An aspartate on a helix, with a leucine right beside it, marks the site studied here on a bacterial Mov34/MPN/PAD-1 family protein. The binder was a 117-residue nanobody, mutated step by step. Every structure and outcome below came from a prediction model, and nothing was measured in the lab.

Target: MTEHSTAPSVSITDSALAAIASESRRSADGLETGGILLGTESPNGISVRHAGGPGPNARRAPRRFLRDLQHAQQLAAEAWTRDGSQWIGEWHTHPSGDLAPSDLDLDSYLRHLHDPDLRLDRFVAIIVGGVSDHDPIAATWLIERHQAQAMSLRREHE

Starting nanobody: DVQLVESGGGVVQPGGSLRLSCVASGYTGIFSAMGWYRQAPGKEREKVAHIYRYGLALYADSAKGRFTISRDESKNTVYLQMNSLRPEDTAAYYCRAFDNEGNVYYWGQGTLVTVSS

The predicted pose of the binder on its target:
């Protein structure tokens, strides 16, 4: 049958969305914050089940965020044990309100996609420009080696 | 010092084609991204196309399907093939390169493209 369905969507649990919104409020200080996204990938779409925070050794700047790698690795191991979730992407804030990945962000995502040890085919990025009524104001992006596209973000009930 | 020098601009009729080139000198690595912006008189500078390390190319909506960006990493050179040119493409075209290590942008001085109706 011809491919004519809507583009695959990214869904997110209420708890992951709440974690993102809660941490995003720290960007009121004008510095980026963020963390990793953990979940599952299937032919029908991508499910974000957990969102991590920055970790104690993260570096936050107005236009750059470097997460604490050891903290992220620990979160990924815990998510795998908890429900089989895998590392599928990252999120971070743009204090300016811009919802698109920067050139620095895209360079980072492409390095991950081209790292043979990570074996990633897709990388989810959620860029947050603010918080309204307890929800993040965000855009979701799917980055592949030859394509980057905006995606719908749908809330899923856990 | 890093310098970006554009070439290939000129005057063409609507429907014509031009190929822009931008050569970087004074840089010993490979830029994380290279690309093109343009600015028409009285308008803000806008992104046209960018190409990243590993070959991902992203285009503004106004350029999709008509323009093709490519790069030669061995020469720190980026190209913009512009086909099916329209009067609204008339602008100064600026090369930009991004060095992710310094989080620094470098700009060329521009090359003028005029599409006369």
């Amino acid at each position: 049958m011809t491919e004519h369905s809507t583009a695959p969507s990214v869904s997110i649990t209420d708890s992951a969305l709440a974690a993102i919104a809660s941490e995003s409020r720290r960007s009121a200080d004008g510095l980026e914050t963020g963390g990793i996204l953990l979940g599952t990938e299937s032919p029908n779409g991508i499910s974000v089940r957990h969102a991590g925070g920055p970790g104690p050794n993260a570096r936050r700047a107005p236009r750059r965020f470097l997460r604490d790698l050891q903290h992220a690795q620990q979160l990924a191991a815990e998510a795998w044990t908890r429900d089989g979730s895998q590392w599928i992407g990252e999120w971070h804030t743009h204090p300016s309100g811009d919802l698109a990945p920067s050139d620095l962000d895209l360079d980072s995502y492409l390095r991950h996609l081209h790292d043979p040890d990570l074996r990633l085919d897709r990388f989810v990025a959620i860029i947050v420009g603010g918080v309204s009524d307890h929800d993040p104001i965000a855009a979701t992006w799917l980055i592949e080696r030859h394509q980057a596209q905006a995606m719908s973000l749908r809330r899923e009930h856990e | 010092d890093v310098q970006l020098v554009e070439s290939g601009g000129g005057v063409v009729q609507p429907g014509g084609s031009l190929r822009l080139s931008c050569v970087a000198s004074g840089y010993t690595g490979i830029f994380s991204a290279m690309g093109w912006y343009r600015q028409a008189p009285g308008k803000e500078r806008e992104k046209v196309a960018h190409i990243y390390r590993y070959g991902l190319a992203l285009y503004a909506d106004s350029a999709k399907g008509r323009f093709t960006i490519s790069r030669d990493e061995s020469k720190n050179t980026v190209y913009l093939q512009m086909n099916s040119l329209r009067p609204e493409d008339t602008a100064a075209y600026y090369c930009r390169a991004f060095d992710n290590e310094g989080n620094v942008y470098y700009w060329g001085q521009g090359t003028l493209v005029t599409v006369s109706s």

Residues are numbered sequentially along each chain, not by an antibody scheme. That aspartate, the target's D103, shared a helical stretch with L104, L106, D107, L110, R111 and H114, while target residues 144 to 148 formed a neighboring patch of strand and loop. Mutations always refer to the nanobody. Each mutant was compared with the baseline, the best design up to that point, which at first was the starting sequence.

## Mutant 1: A33L

A33L, in CDR1, was predicted to be deleterious. Alanine had made no steady contact, and leucine reached the target's D103. However, the nanobody's R96 lost its salt bridge to that aspartate, and its Y52 stopped packing against it. The greasy newcomer probably crowded out better partners.

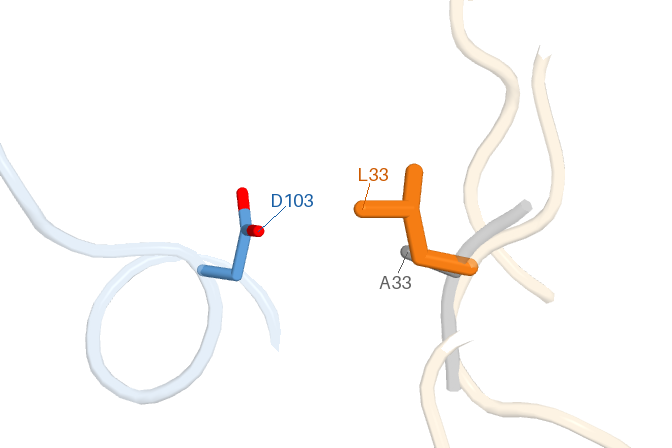
A33L near the target's D103, with the old side chain in gray, the new one in orange and target residues in blue. Dashes in these pictures mark polar contacts in a single prediction; some don't hold up in repeat predictions, and the text doesn't count them.

## Mutant 2: S32Y

The predicted effect of S32Y, also in CDR1, was strongly negative. Serine had rested against the target's D107, but with tyrosine the model could not place the nanobody reliably. There may have been too little room for a ring so near the helix.

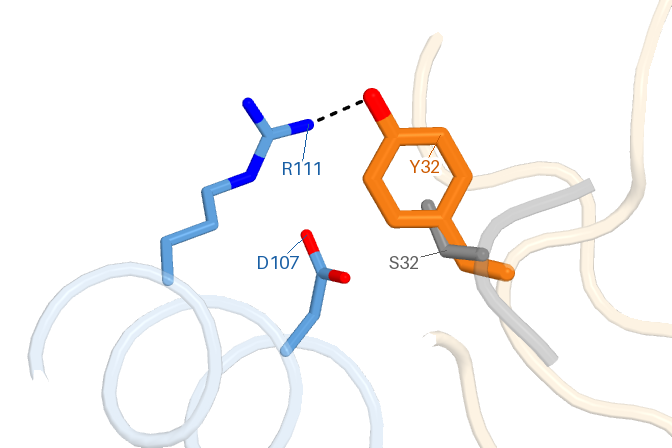
S32Y with the target's D107 and R111.

## Mutant 3: Y52H

Y52H, in CDR2, came out behind in the prediction. Tyrosine had hydrogen-bonded to the target's D103 and lain against D103, L106 and L110. Histidine touched only D107 and L110, apparently too short to serve both the aspartate and the leucines.

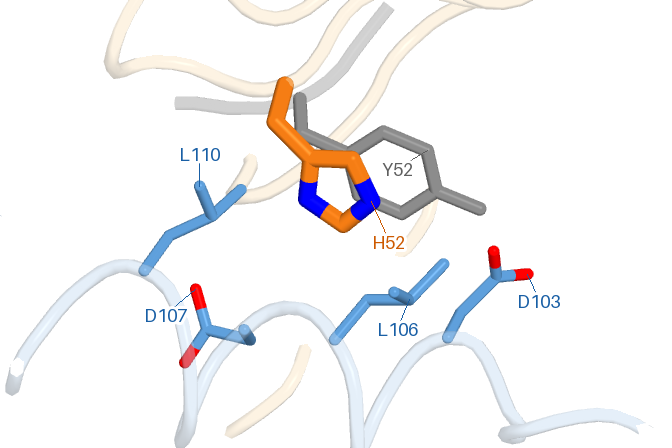
Y52H with the target's D103, L106, D107 and L110.

## Mutant 4: R96T and Y105W

Predicted affinity fell with the CDR3 pair R96T and Y105W. Tryptophan kept the tyrosine's hydrogen bond and packing with the target's D103, whereas threonine gave up the arginine's salt bridge to it. The missing charge pair was the likelier cause, though neither mutation was tested alone.

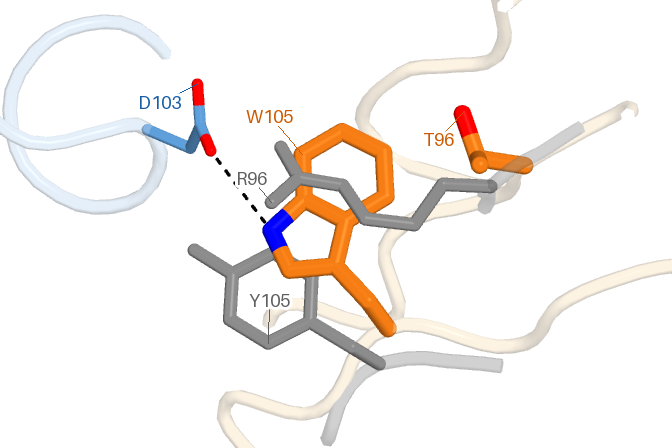
R96T and Y105W around the target's D103.

## Mutant 5: L58R

L58R, in CDR2, was computed to be unfavorable. Leucine had grazed the target's L106 and A148, and arginine grazed L106 and W141. Such faint contacts explained little, although a charge may have been unwelcome at this nonpolar edge.

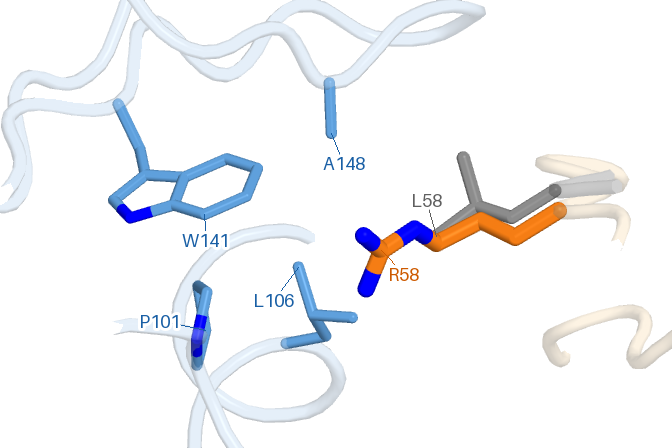
L58R with the target's P101, L106, W141 and A148.

## Mutant 6: Y54H

With Y54H, in CDR2, the predicted effect was negative. Tyrosine had covered the target's L110, R111 and H114. Histidine held on to L110 and H114 but lost R111, suggesting that the smaller ring could not span this part of the helix.

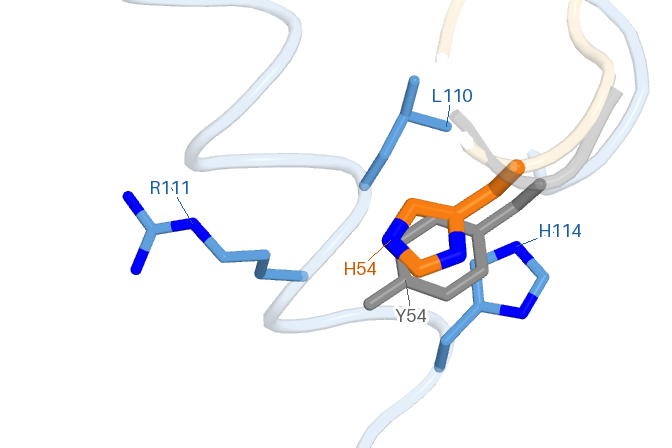
Y54H with the target's L110, R111 and H114.

## Mutant 7: N103G

N103G, in the nanobody's CDR3, lowered predicted affinity. The asparagine had only brushed the target's L104, and glycine made no lasting contact. The nanobody's nearby N100 also came away from the target's D107, so the flexible glycine may have loosened the loop.

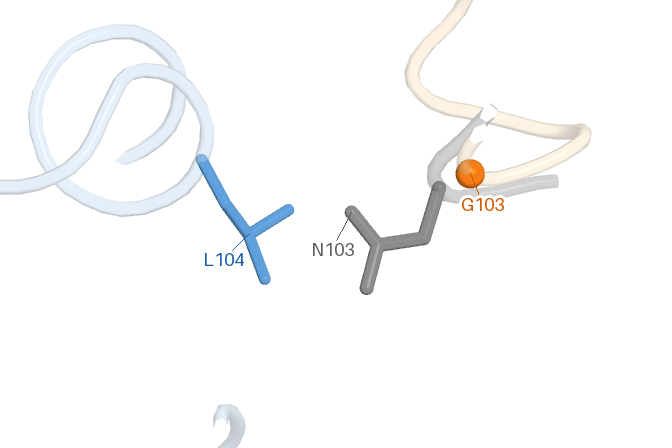
The nanobody's N103G beside the target's L104.

## Mutant 8: F98K

F98K, in CDR3, was predicted to be severely deleterious. Phenylalanine had sat against the target's D103 and L104, and the lysine mutant yielded no trustworthy complex. A positive charge might seem a natural match for the aspartate, but this position probably needed a broad hydrophobic surface.

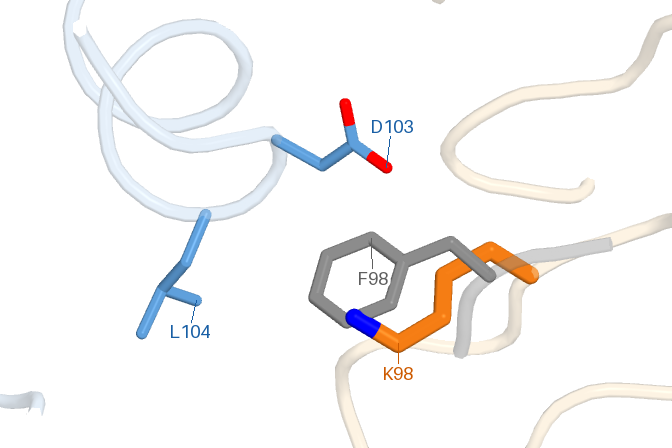
F98K with the target's D103 and L104.

## Mutant 9: S32P and Y52A

Together, S32P and Y52A came out behind in the prediction. Proline only skimmed the target's D107, and alanine kept just a trace of the tyrosine's contact with L110. The nanobody's A33 and H50 picked up contacts with D103, including a hydrogen bond from H50, which also met L106. Meanwhile its N100 left D107 and its Y105 lost the hydrogen bond to D103. The neighbors seemed unable to make up for the missing ring, though proline may have shared the blame.

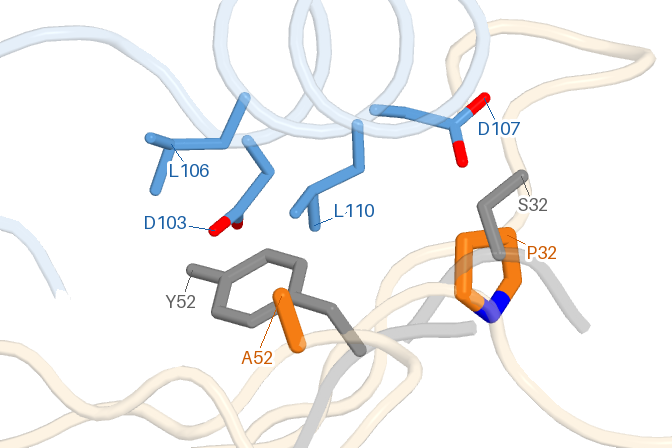
S32P and Y52A with the target's D103, L106, D107 and L110.

## Mutant 10: R53K and Y54Q

The CDR2 pair R53K and Y54Q was computed to be unfavorable. Arginine had sat near the like charge of the target's R111, while lysine lightly touched D107. Glutamine gained a hydrogen bond to D107 and stayed against L110 and H114, but lost R111, as histidine had. A new hydrogen bond was therefore no guarantee of improvement.

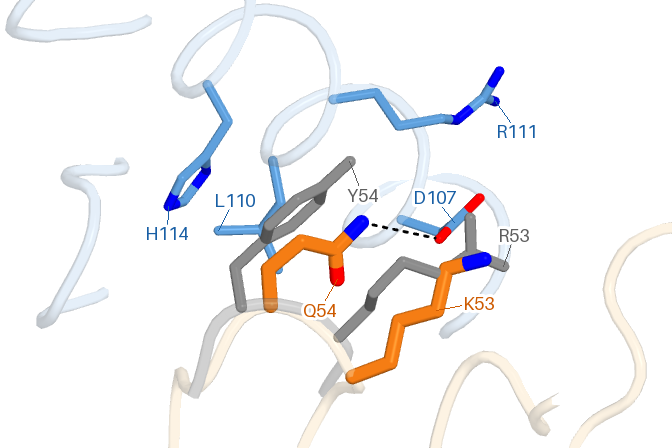
R53K and Y54Q with the target's D107, L110, R111 and H114.

## Mutant 11: Y52H and L58N

Predicted affinity dropped when Y52H was combined with L58N. Histidine again lay against the target's D107 and L110, this time hydrogen-bonding to D107, but left D103 and L106 behind. Asparagine lost the leucine's faint contacts. Once more, a bond to D107 did not appear to offset the losses.

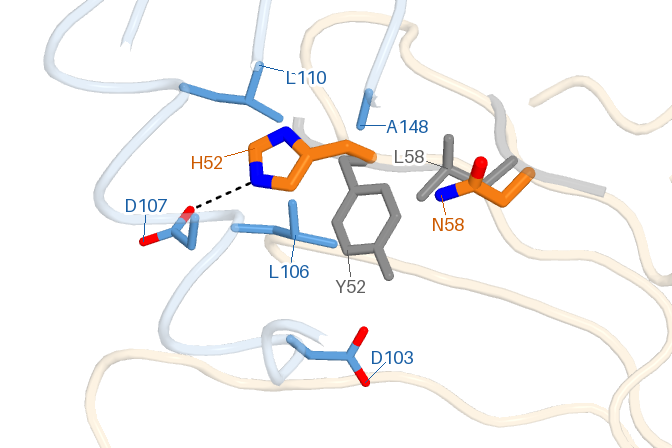
Y52H and L58N with the target's D103, L106, D107, L110 and A148.

## Mutant 12: S32G

S32G was predicted to be beneficial. Serine had pressed against the target's D107, whereas glycine hardly met it, so direct contacts did not explain the gain. Removing the side chain may have eased a tight fit or freed the CDR1 backbone, consistent with the trouble tyrosine caused here. This mutant became the baseline.

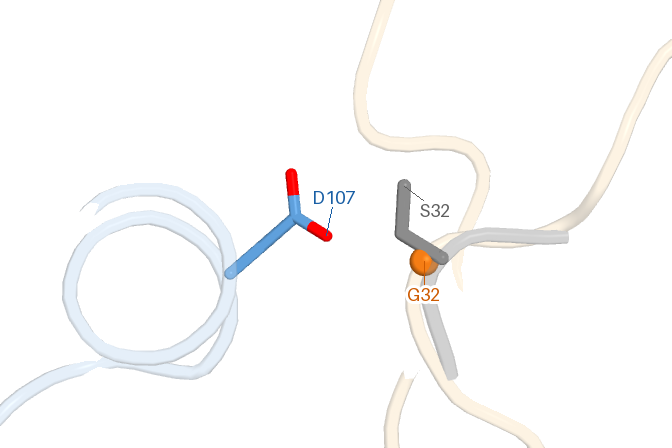
S32G beside the target's D107.

## Mutant 13: Y54K and L56A

Y54K with L56A, both in CDR2, fell far behind the new baseline in the prediction. Tyrosine had covered the target's L110, R111 and H114, and leucine had touched L110, H146 and Q147. No dependable binding arrangement emerged without them. The pair probably stripped away too much nonpolar surface, and lysine may also have been repelled by R111.

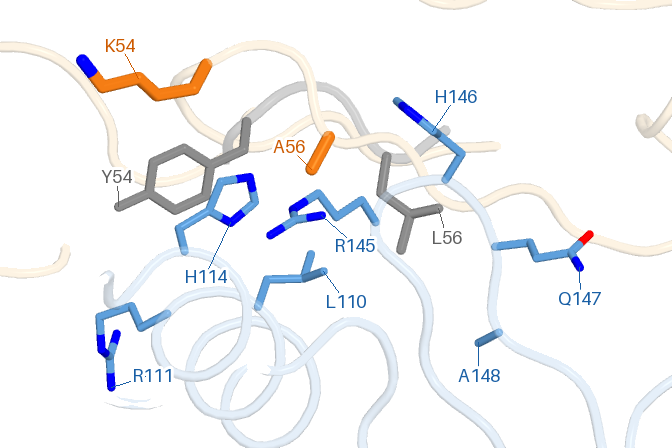
Y54K and L56A with the target's L110, R111, H114 and residues 145 to 148.

## Mutant 14: A33L with G32

On the baseline carrying G32, the predicted effect of A33L was strongly negative. Leucine again reached the target's D103, and the nanobody's R96 again lost its salt bridge there. New packing between its R53 and the target's R111 did not compensate. The repeat suggested that a small residue at 33 left room for the salt bridge.

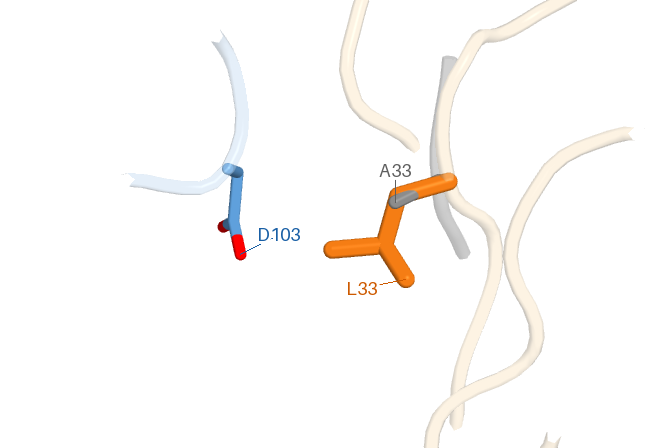
A33L next to the target's D103.

## Mutant 15: Y105N

Y105N, in CDR3, was computed to be unfavorable. Tyrosine had both hydrogen-bonded to the target's D103 and leaned against it, while asparagine made no consistent contact. Asparagine can donate hydrogen bonds too, but presumably lacked the reach.

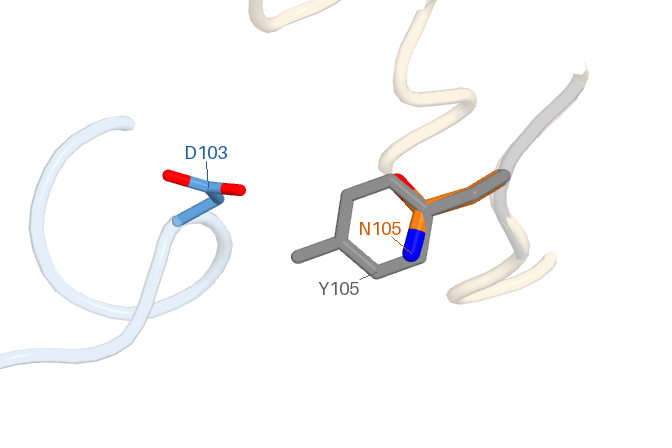
Y105N near the target's D103.

## Mutant 16: G32A and Y52R

Predicted affinity fell sharply with G32A and Y52R. Alanine, like glycine, scarcely touched the target's D107. Arginine kept the tyrosine's packing against D103, L106 and L110, and formed a salt bridge and a backbone hydrogen bond with D103. Elsewhere, though, the nanobody's R53 lost the salt bridge to D107 that it had in the baseline and moved away from R111, and its Y54 came off L110. Good local contacts seemed to come at the expense of the rest of CDR2, although either mutation could have been responsible.

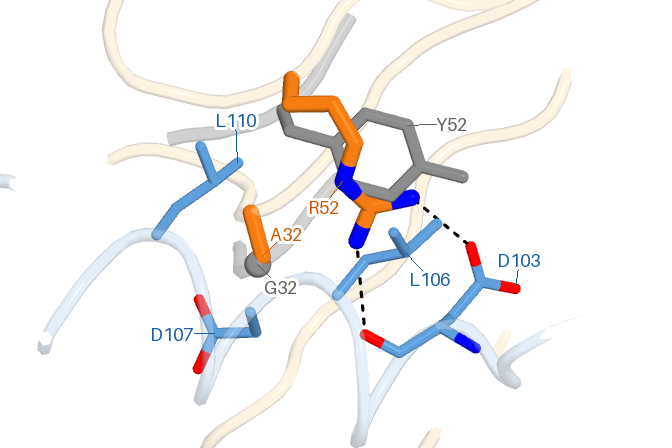
G32A and Y52R with the target's D103, L106, D107 and L110.

## Mutant 17: L56F and N100S

L56F in CDR2 and N100S in CDR3 together raised predicted affinity. Phenylalanine kept the leucine's contacts with the target's L110, H146 and Q147 and extended to R145 and A148. Where asparagine had rested against D107, serine hydrogen-bonded to it, and a backbone hydrogen bond to the target's R64 appeared. The nanobody's R53 also settled against D107 and R111. Wider packing and new hydrogen bonds could both have helped, so the credit could not be divided. Both mutations joined S32G in the baseline.

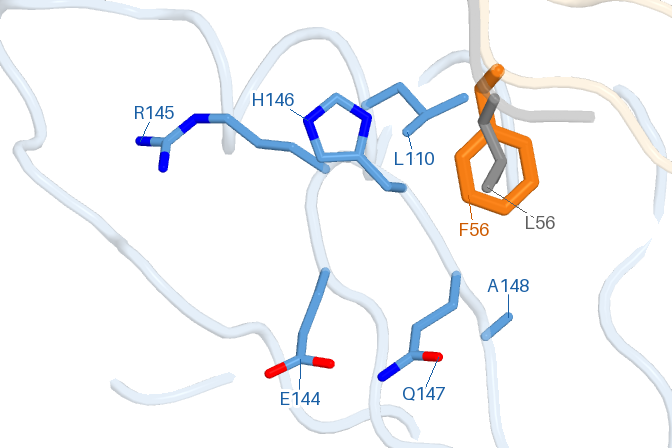
L56F with the target's L110 and residues 144 to 148.

## Mutant 18: Y54L

Y54L was predicted to be highly deleterious. The tyrosine had still spanned the target's L110, R111 and H114, and with leucine the model found no convincing placement for the nanobody. Hydrophobicity alone appeared insufficient, since the position seemed to need a large, flat ring.

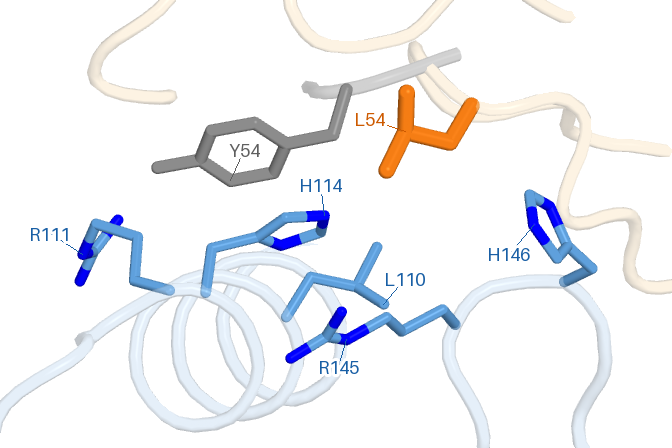
Y54L with the target's L110, R111, H114, R145 and H146.

## What the predictions favored

The best design was mutant 17, carrying S32G, L56F and N100S. It came out far ahead of the start in the prediction, with a confidently modelled interface.

Final nanobody: DVQLVESGGGVVQPGGSLRLSCVASGYTGIFGAMGWYRQAPGKEREKVAHIYRYGFALYADSAKGRFTISRDESKNTVYLQMNSLRPEDTAAYYCRAFDSEGNVYYWGQGTLVTVSS

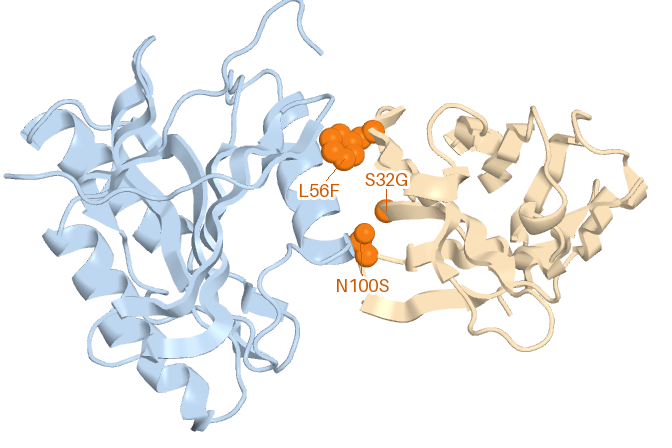
The final complex, with the target in pale blue, the nanobody in pale orange and side chains that differ from the start as orange spheres.

The predictions favored surrounding the target's D103 with a salt bridge from the nanobody's R96, hydrogen bonds from tyrosines at 52 and 105, and a phenylalanine at 98 that also covered L104. Farther along, they favored aromatic rings around the target's L110: Y52 toward L106, Y54 toward R111 and H114, and F56 toward residues 145 to 148.

Polar groups completed the modelled interface. The nanobody's R53 and S100 engaged the target's D107, its E101 paired with R111, and both S100 and E101 made backbone hydrogen bonds to R64.

The nanobody's positions 32 and 33 did best when small, as glycine and alanine, and its L58 and N103 were better left alone. Above all, the predictions argued against crowding D103 with bulk from CDR1, and against trading the aromatic rings for smaller or charged side chains, even when the swap offered a new hydrogen bond or salt bridge.